# Variants of a minibinder designed against acireductone dioxygenase

Target, bacterial acireductone dioxygenase: MATLTLLDRSTPPLTTAPDITAYLQGIGLDYQQWQPSQPLGDSATSDEVLAAYGAEIETLKAAGGYVTADVIDIQPDTPNLDAMLAKFDKEHWHDEDEVRFTLAGHGIFYINPTTSPVVKVDVAAGDLLVVPRGTLHWFELADDRRIRAIRLFQDPGGWTPHYTNSGTEQQY

Starting binder: RVLSVDEEDEFYVFWAYFEYEGELYMFFGTYDKATGEVFSVNKYDNYDELAERARELVEEEINQ

Modelled complex:
């Protein structure tokens, strides 16, 4: 289950899907929970994974113009992991939407809406997050240093990160 | 086709996207300077063929 924390506030985290959805919608982000059409094992292929979420993926493609999807798998023993993660852990934005569905493990999205507190969204299995193009954000793994995810793309060439170089991520 | 290549001491970190057999793929990973071996976090059923294509693209980029 996802949790949403307003950084720079002492407010308790939001821990229910309706509360998280409502807050993120207010700052322009979409959040959903998905269930697979059939159980997936640890050795499921990427085709099996994508098929199990096929209805949800097709709905997003139709609504948002996404054209392809992939599956990524990050584990604590992934070679050169820290160097790869360093590409995402600084505040940036994309020309295209960032669509990430978590199959397993954990991820931490930090959203800087600039007009309100930075939002920390802890995602876990079943959580879909859509970060619209132009949204300032960065990403980290949780303590378990693992995530398996489905990603959707409108145009992979537009997904190159544009770093703000603001240093905002360093405060958190 | 190569979105970025960042040099580290023993490897490059790269992003690439490319067509292979009519489909578009994105590859995020590393290229080992000593062996030329490519690793990616992307899980594709045809990973070995895609990794070889990614290796070629990265080598073209770093040898410019």
């Amino acid at each position: 289950m996802a949790t949403l924390t307003l950084l720079d506030r002492s407010t308790p985290p939001l821990t229910t899907a309706p509360d998280i959805t409502a807050y993120l919608q207010g700052i322009g982000l979409d959040y959903q929970q998905w269930q697979p059409s059939q159980p997936l094992g640890d050795s499921a292929t990427s085709d099996e994974v994508l098929a199990a979420y096929g209805a949800e993926i097709e709905t997003l493609k139709a609504a948002g113009g996404y054209v392809t999807a992939d599956v990524i798998d990050i584990q604590p023993d992934t070679p050169n992991l820290d160097a790869m993660l360093a590409k995402f852990d600084k505040e940036h934005w994309h020309d295209e939407d960032e669509v990430r569905f978590t199959l397993a493990g954990h991820g931490i999205f930090y959203i800087n809406p600039t007009t309100s507190p930075v939002v920390k969204v802890d995602v876990a299995a079943g959580d879909l997050l859509v970060v619209p193009r132009g949204t300032l954000h960065w990403f980290e793994l949780a303590d378990d240093r693992r995530i398996r995810a489905i990603r959707l793309f409108q145009d992979p060439g537009g997904w190159t990160p544009h770093y703000t170089n603001s240093g905002t991520e360093q405060q958190y | 086709r190569v979105l970025s290549v960042d040099e580290e001491d023993e490897f490059y970190v790269f992003w690439a996207y490319f067509e292979y057999e009519g489909e578009l793929y994105m590859f995020f990973g590393t290229y080992d300077k000593a062996t030329g071996e490519v690793f990616s976090v992307n899980k594709y059923d045809n990973y070995d063929e895609l990794a070889e294509r990614a290796r070629e693209l990265v080598e073209e980029e770093i040898n410019q």

All structures and binding outcomes below were predicted computationally, not measured.

## 1. F28→K, K43→I

In the starting binder, the initial lead, F28 packed against target M84, K87 and F88, while K43 contacted target S46, V71 and D73. In the modelling, F28→K with K43→I appeared to compromise binding severely. No reliable bound structure emerged. Placing a charged lysine against the target's nonpolar M84 and F88 was a plausible cause, although neither mutation was tested alone.

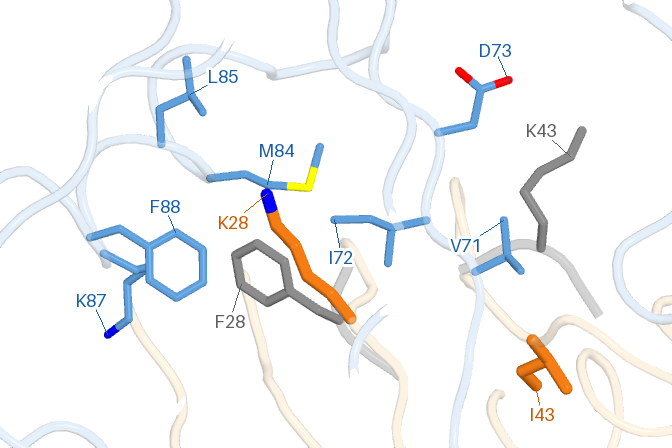
F28→K and K43→I overlaid on the starting pose near target V71, D73, M84 and F88 (old side chains gray, new orange, target blue). Throughout, dashed lines are the polar contacts of just the one model drawn; some don't hold up in repeat predictions, and the text doesn't count them.

## 2. E8→L, F11→L, F39→Q, D45→G

Binder E8 had no stable partner, F11 touched target N80 and A83, F39 covered target T78, P79 and M84, and D45 hydrogen-bonded to target S46. With these four mutations, the binder was predicted to bind about equally well. L8 grazed target A83, L11 and Q39 kept only target N80 and P79, respectively, and G45 lost contact. These peripheral positions seemed tolerant.

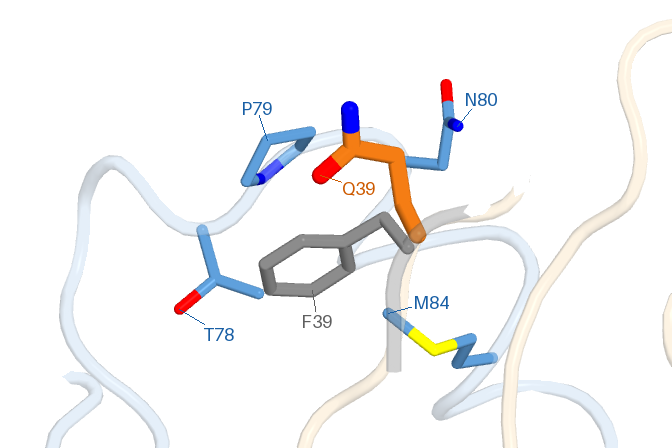
F39→Q beside target T78, P79 and M84.

## 3. F39→V, D45→A

Binder F39 rested on target T78, P79 and M84, and D45 lay against target S46 and the like-charged D47. F39→V with D45→A made little difference to predicted binding. V39 retained target P79, and the A45 backbone hydrogen-bonded to target D47. Relief of charge repulsion may have offset the reduced packing.

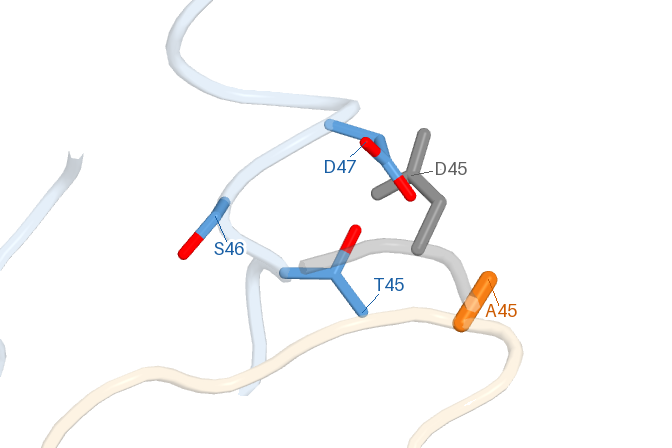
D45→A beside target T45, S46 and D47.

## 4. D6→E, V13→L, V41→I, A51→N

Binder D6 formed a salt bridge with target K87, V13 touched target A83, M84 and K87, and V41 sat against target I72, I74 and M84. A51 had no stable contact. According to the prediction, this mutant bound much like the current lead. E6 preserved the bridge, L13 lost only target A83, I41 kept its partners and N51 stayed unengaged, consistent with conservative changes at the interface.

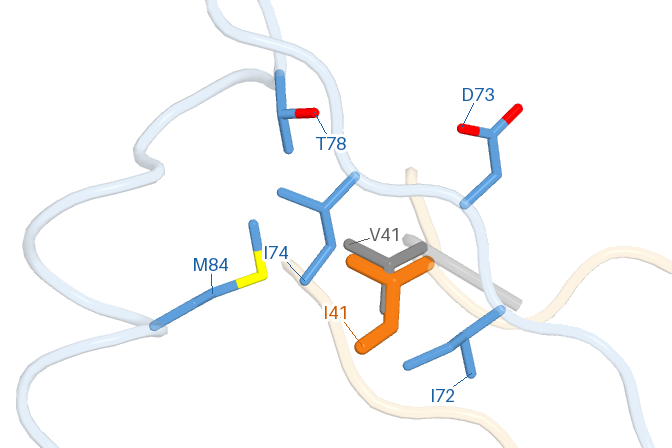
V41→I beside target I72, D73, I74 and M84.

## 5. F39→Y, V41→I

Binder F39 and V41 both touched target M84, and V41 made a backbone hydrogen bond to target D73. The F39→Y and V41→I changes seemed to do little in the model. Both residues kept all their partners, suggesting room for an added hydroxyl and methyl group but no net benefit.

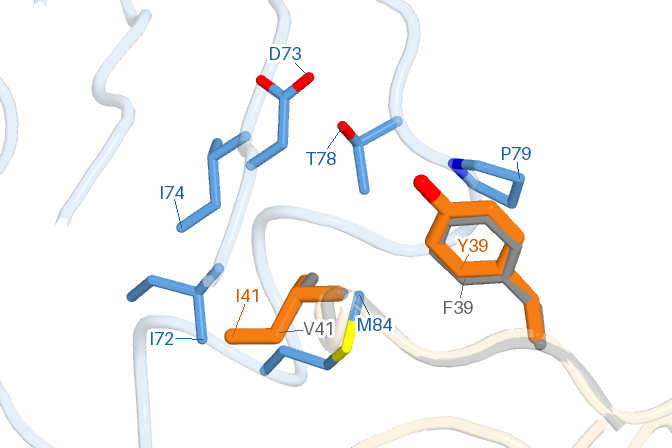
F39→Y and V41→I near target I72, I74, P79 and M84.

## 6. L3→H, W15→Y

Binder L3 touched target G157, and W15 lay against target K87, F88 and P161. After L3→H and W15→Y, computed binding was essentially unchanged. H3 hydrogen-bonded to target G157 and T160, while Y15 shifted to target W159. The new polar contacts may have balanced the loss of tryptophan packing.

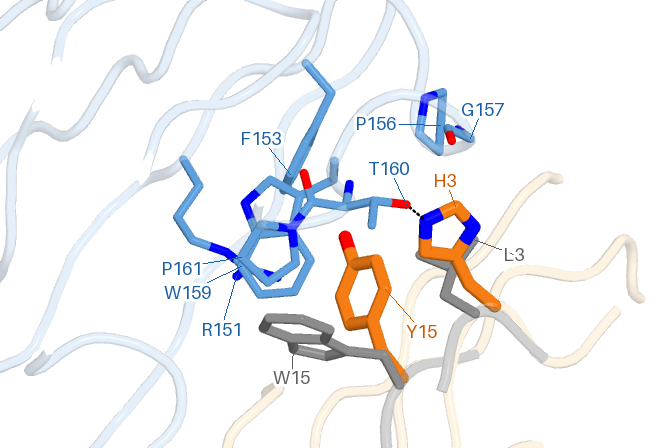
L3→H and W15→Y near target G157, W159, T160 and P161.

## 7. F28→V, D45→K

Binder F28 contacted target M84, K87 and F88, and D45 adjoined target S46 and D47. In the calculations, F28→V with D45→K appeared to weaken binding. K45 formed a salt bridge with target D47, but V28 only grazed its neighbours. The favorable charge pair probably could not compensate for an underfilled hydrophobic site.

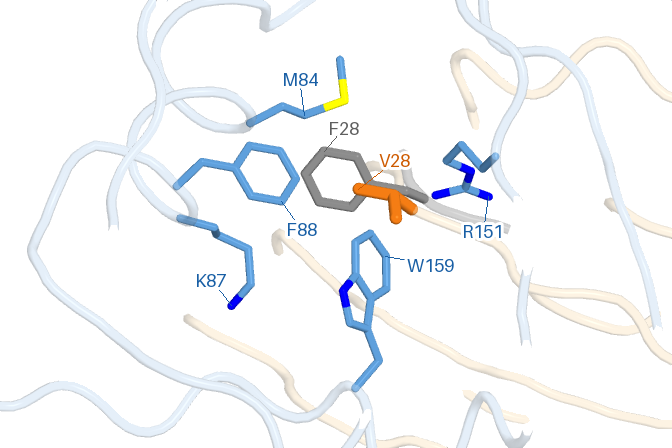
F28→V near target M84, F88, R151 and W159.

## 8. F11→I, Y17→H, G29→K, V41→L

Binder F11 touched target N80 and A83, Y17 met target P156 and G157, G29 grazed target M84, and V41 contacted target I72, I74 and M84. With all four mutated, the binder was expected to bind worse. The complex could not be modelled with confidence, so contacts offered no explanation. Lysine may have been too bulky for the glycine site.

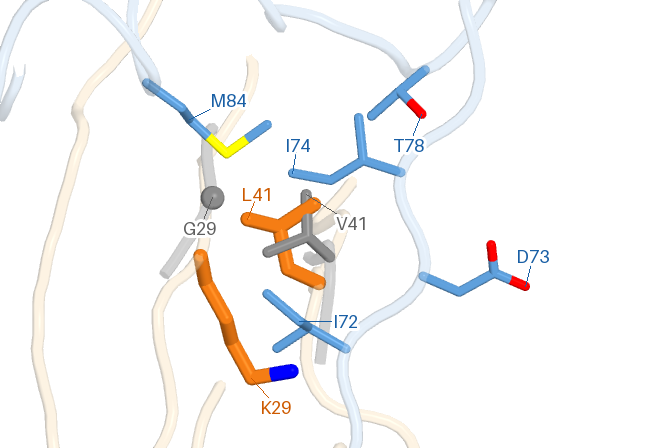
V41→L and G29→K near target I72, I74 and M84.

## 9. M26→T, K43→E

Binder M26 packed against target F153 and W159, while K43 lay along target V71 and D73. M26→T with K43→E made predicted binding stronger, and this mutant replaced the starting binder as the current lead. T26 kept target F153 and hydrogen-bonded to target D70. E43 retained the backbone bond to target V71 and gained a salt bridge with target R148, despite the nearby acidic D73. Either new polar interaction could have contributed.

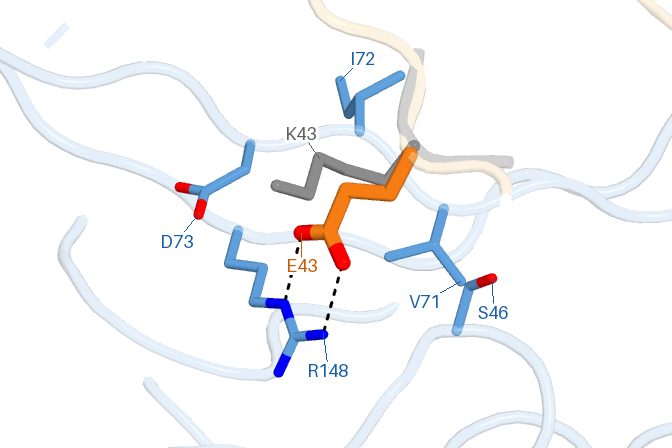
K43→E beside target V71, D73 and R148.

## 10. Y17→V, D45→H

In the current lead, Y17 touched target P156, and D45 sat near target D47. The Y17→V, D45→H mutant was predicted to bind about as well as that lead. V17 still reached target P156, and H45 only brushed target D47, suggesting that neither the aromatic ring nor the acid was essential.

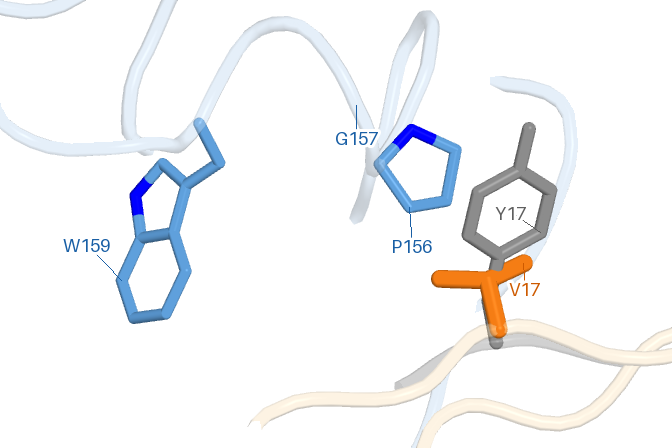
Y17→V near target P156, G157 and W159.

## 11. E8→W, F11→S, Y17→M, N42→H

Binder E8 paired with target K87, F11 covered target N80 and A83, Y17 touched target P156, and N42 hydrogen-bonded to target D70. The four changes seemed to hurt modelled binding. M17 and H42 preserved those contacts, but W8 exchanged the salt bridge for packing against target A83 and A86, and S11 scarcely reached its partners. Looser coverage of this target helix was a possible cause.

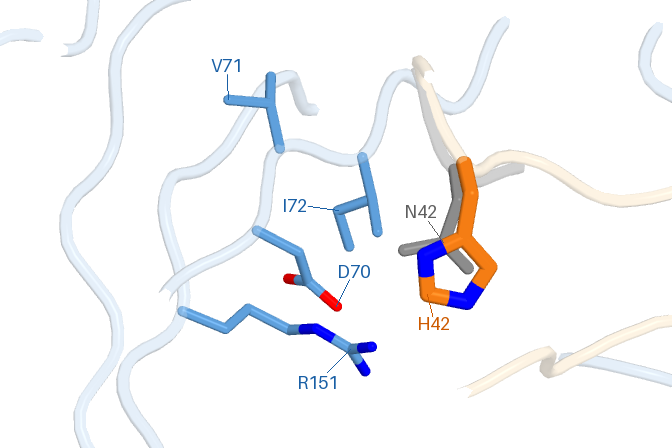
N42→H beside target D70, I72 and R151.

## 12. W15→M, T26→P, F27→M, F28→W

Binder W15 touched target F88, T26 met target D70 and F153, F27 had no stable contact, and F28 rested on target M84 and F88. The predicted result of mutating all four was an improvement, and the mutant became the current lead.

W28 spanned target I72, I74, M84, L85, F88 and W159. Flexible M15 reached target K87, F88, W159 and P161, P26 lay against target T68 and F153, and M27 grazed target W159. The binder's L24 backbone also gained a hydrogen bond to target T68. The larger indole probably filled the hydrophobic site more completely, although its contribution was not isolated.

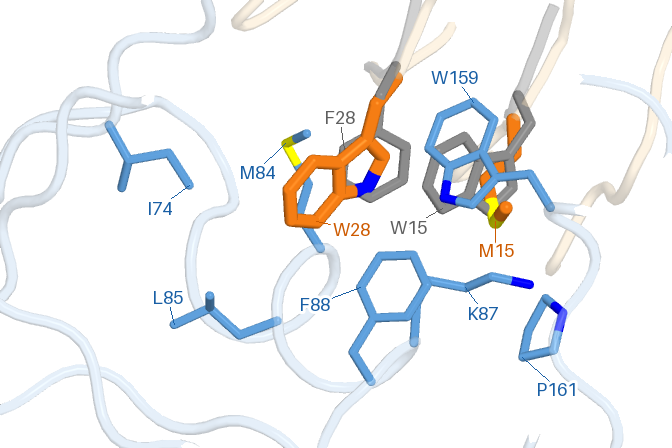
F28→W and W15→M among target I74, M84, L85, F88, W159 and P161.

## 13. P26→T, N42→R

Binder P26 contacted target T68 and F153, and N42 hydrogen-bonded to target D70. In the modelling, P26→T with N42→R appeared to impair binding greatly. T26 hydrogen-bonded to target D70 and R151, while R42 formed a salt bridge with target D70 but approached the positive R151. Because threonine had served in an earlier lead, repulsion at R42 or a preference for proline alongside W28 might explain the decline.

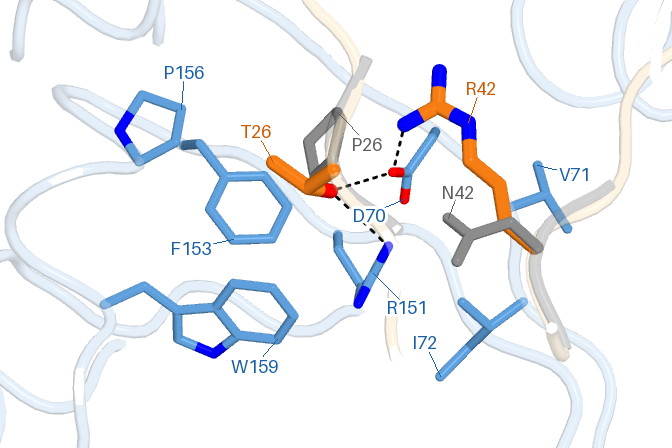
P26→T and N42→R near target D70, R151 and F153.

## 14. R1→K, V5→L

Neither R1 nor V5, on the binder's first strand, touched the target consistently. With R1→K and V5→L, the binder was predicted to bind better, and both were carried into the current lead. K1 remained unengaged and L5 only brushed target K87, so the contacts did not explain the gain.

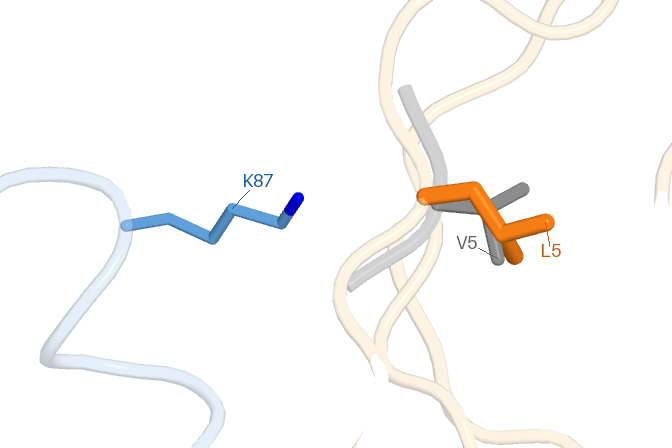
V5→L beside target K87.

## 15. S4→E, G29→E

Binder S4 hydrogen-bonded to target K87, and G29 lightly touched target M84. S4→E with G29→E made computed binding far weaker. E4 formed a salt bridge with target K87, but binder V13 and M15 lost that lysine, and W28 lost target I72. E29 still only grazed target M84. As in mutant 8, a long charged residue at position 29 may have disturbed packing, though E4 could also have drawn the lysine away.

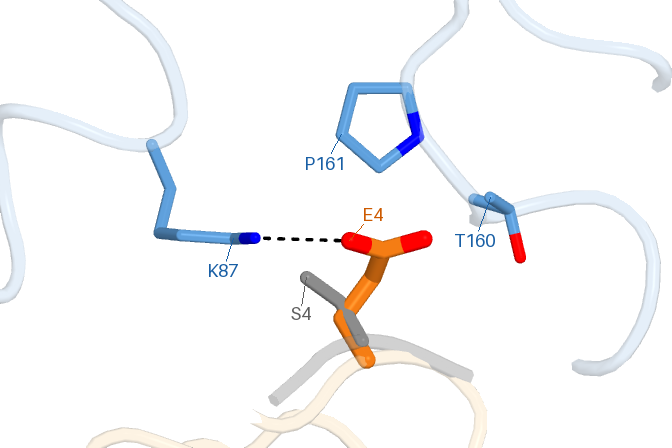
S4→E near target K87, T160 and P161.

## 16. F11→P, P26→S

Binder F11 covered target N80 and A83, and P26 contacted target T68, F153 and W159. According to the prediction, the F11→P, P26→S mutant bound worse than the current lead. P11 kept only target N80, while S26 hydrogen-bonded to target D70 but packed against F153 alone. Reduced nonpolar contact, or strand distortion by P11, could have been responsible.

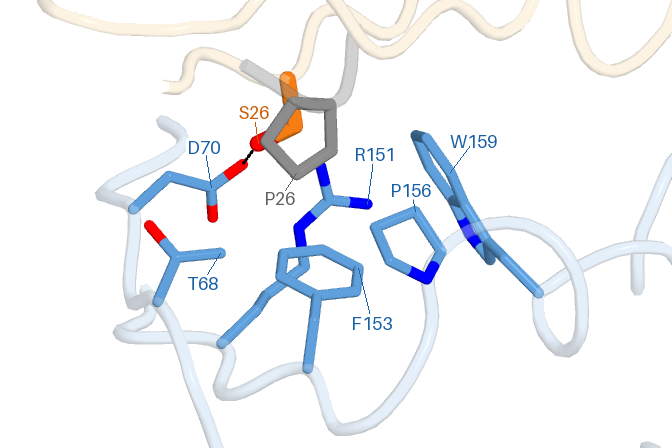
P26→S near target T68, D70, F153 and W159.

## 17. L5→F, D6→L, Y17→T, W28→A

Binder L5 grazed target K87, D6 formed a salt bridge with it, Y17 touched target P156 and G157, and W28 filled the hydrophobic site. The predicted result of these four mutations was a steep decline. F5 and L6 scarcely touched target K87, T17 kept target P156, and A28 retained only target W159. Emptying the hydrophobic site was the likeliest cause, consistent with mutant 7, though the lost bridge may have contributed.

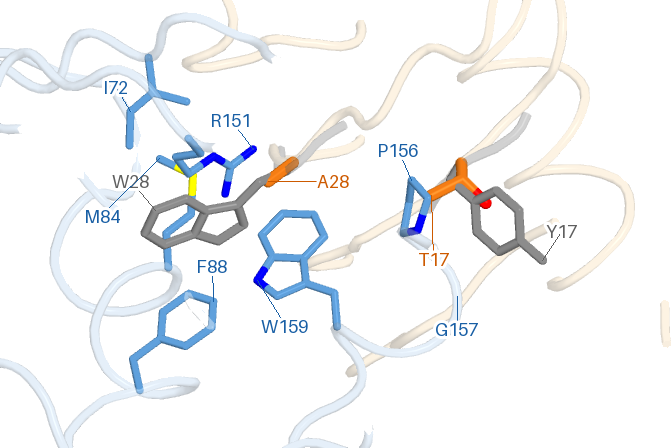
W28→A and Y17→T near target I72, M84, F88, P156 and W159.

## Final design and target preferences

Mutant 14 ranked best, with far better predicted binding than the starting binder and a confidently modelled interface. It carried R1→K, V5→L, W15→M, M26→P, F27→M, F28→W and K43→E.

Final binder: KVLSLDEEDEFYVFMAYFEYEGELYPMWGTYDKATGEVFSVNEYDNYDELAERARELVEEEINQ

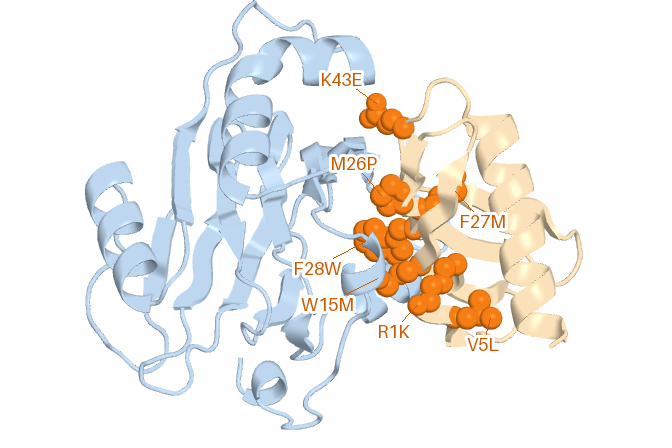
The final complex, with the target pale blue, the binder pale orange and side chains differing from the start as orange spheres.

The predictions favored a large aromatic residue at binder position 28, with tryptophan reaching from target I72 and I74 to M84, F88 and W159. Nonpolar binder residues V13, M15, P26 and V41 surrounded it. Binder V41 and E43 made backbone bonds to the target strand at D73 and V71. Polar contacts completed the interface: binder E43 with target R148, neutral N42 with target D70, and S4 and D6 with target K87. Binder positions 17, 39 and 45 tolerated varied side chains.

The predictions disfavored mutants with a small or charged residue at binder position 28, a long charged residue replacing G29, serine or proline at 11, or arginine or histidine at 42. Since mutations were always combined, these assignments remained inferences. Across the series, added salt bridges did not rescue predicted binding when hydrophobic packing around position 28 was lost.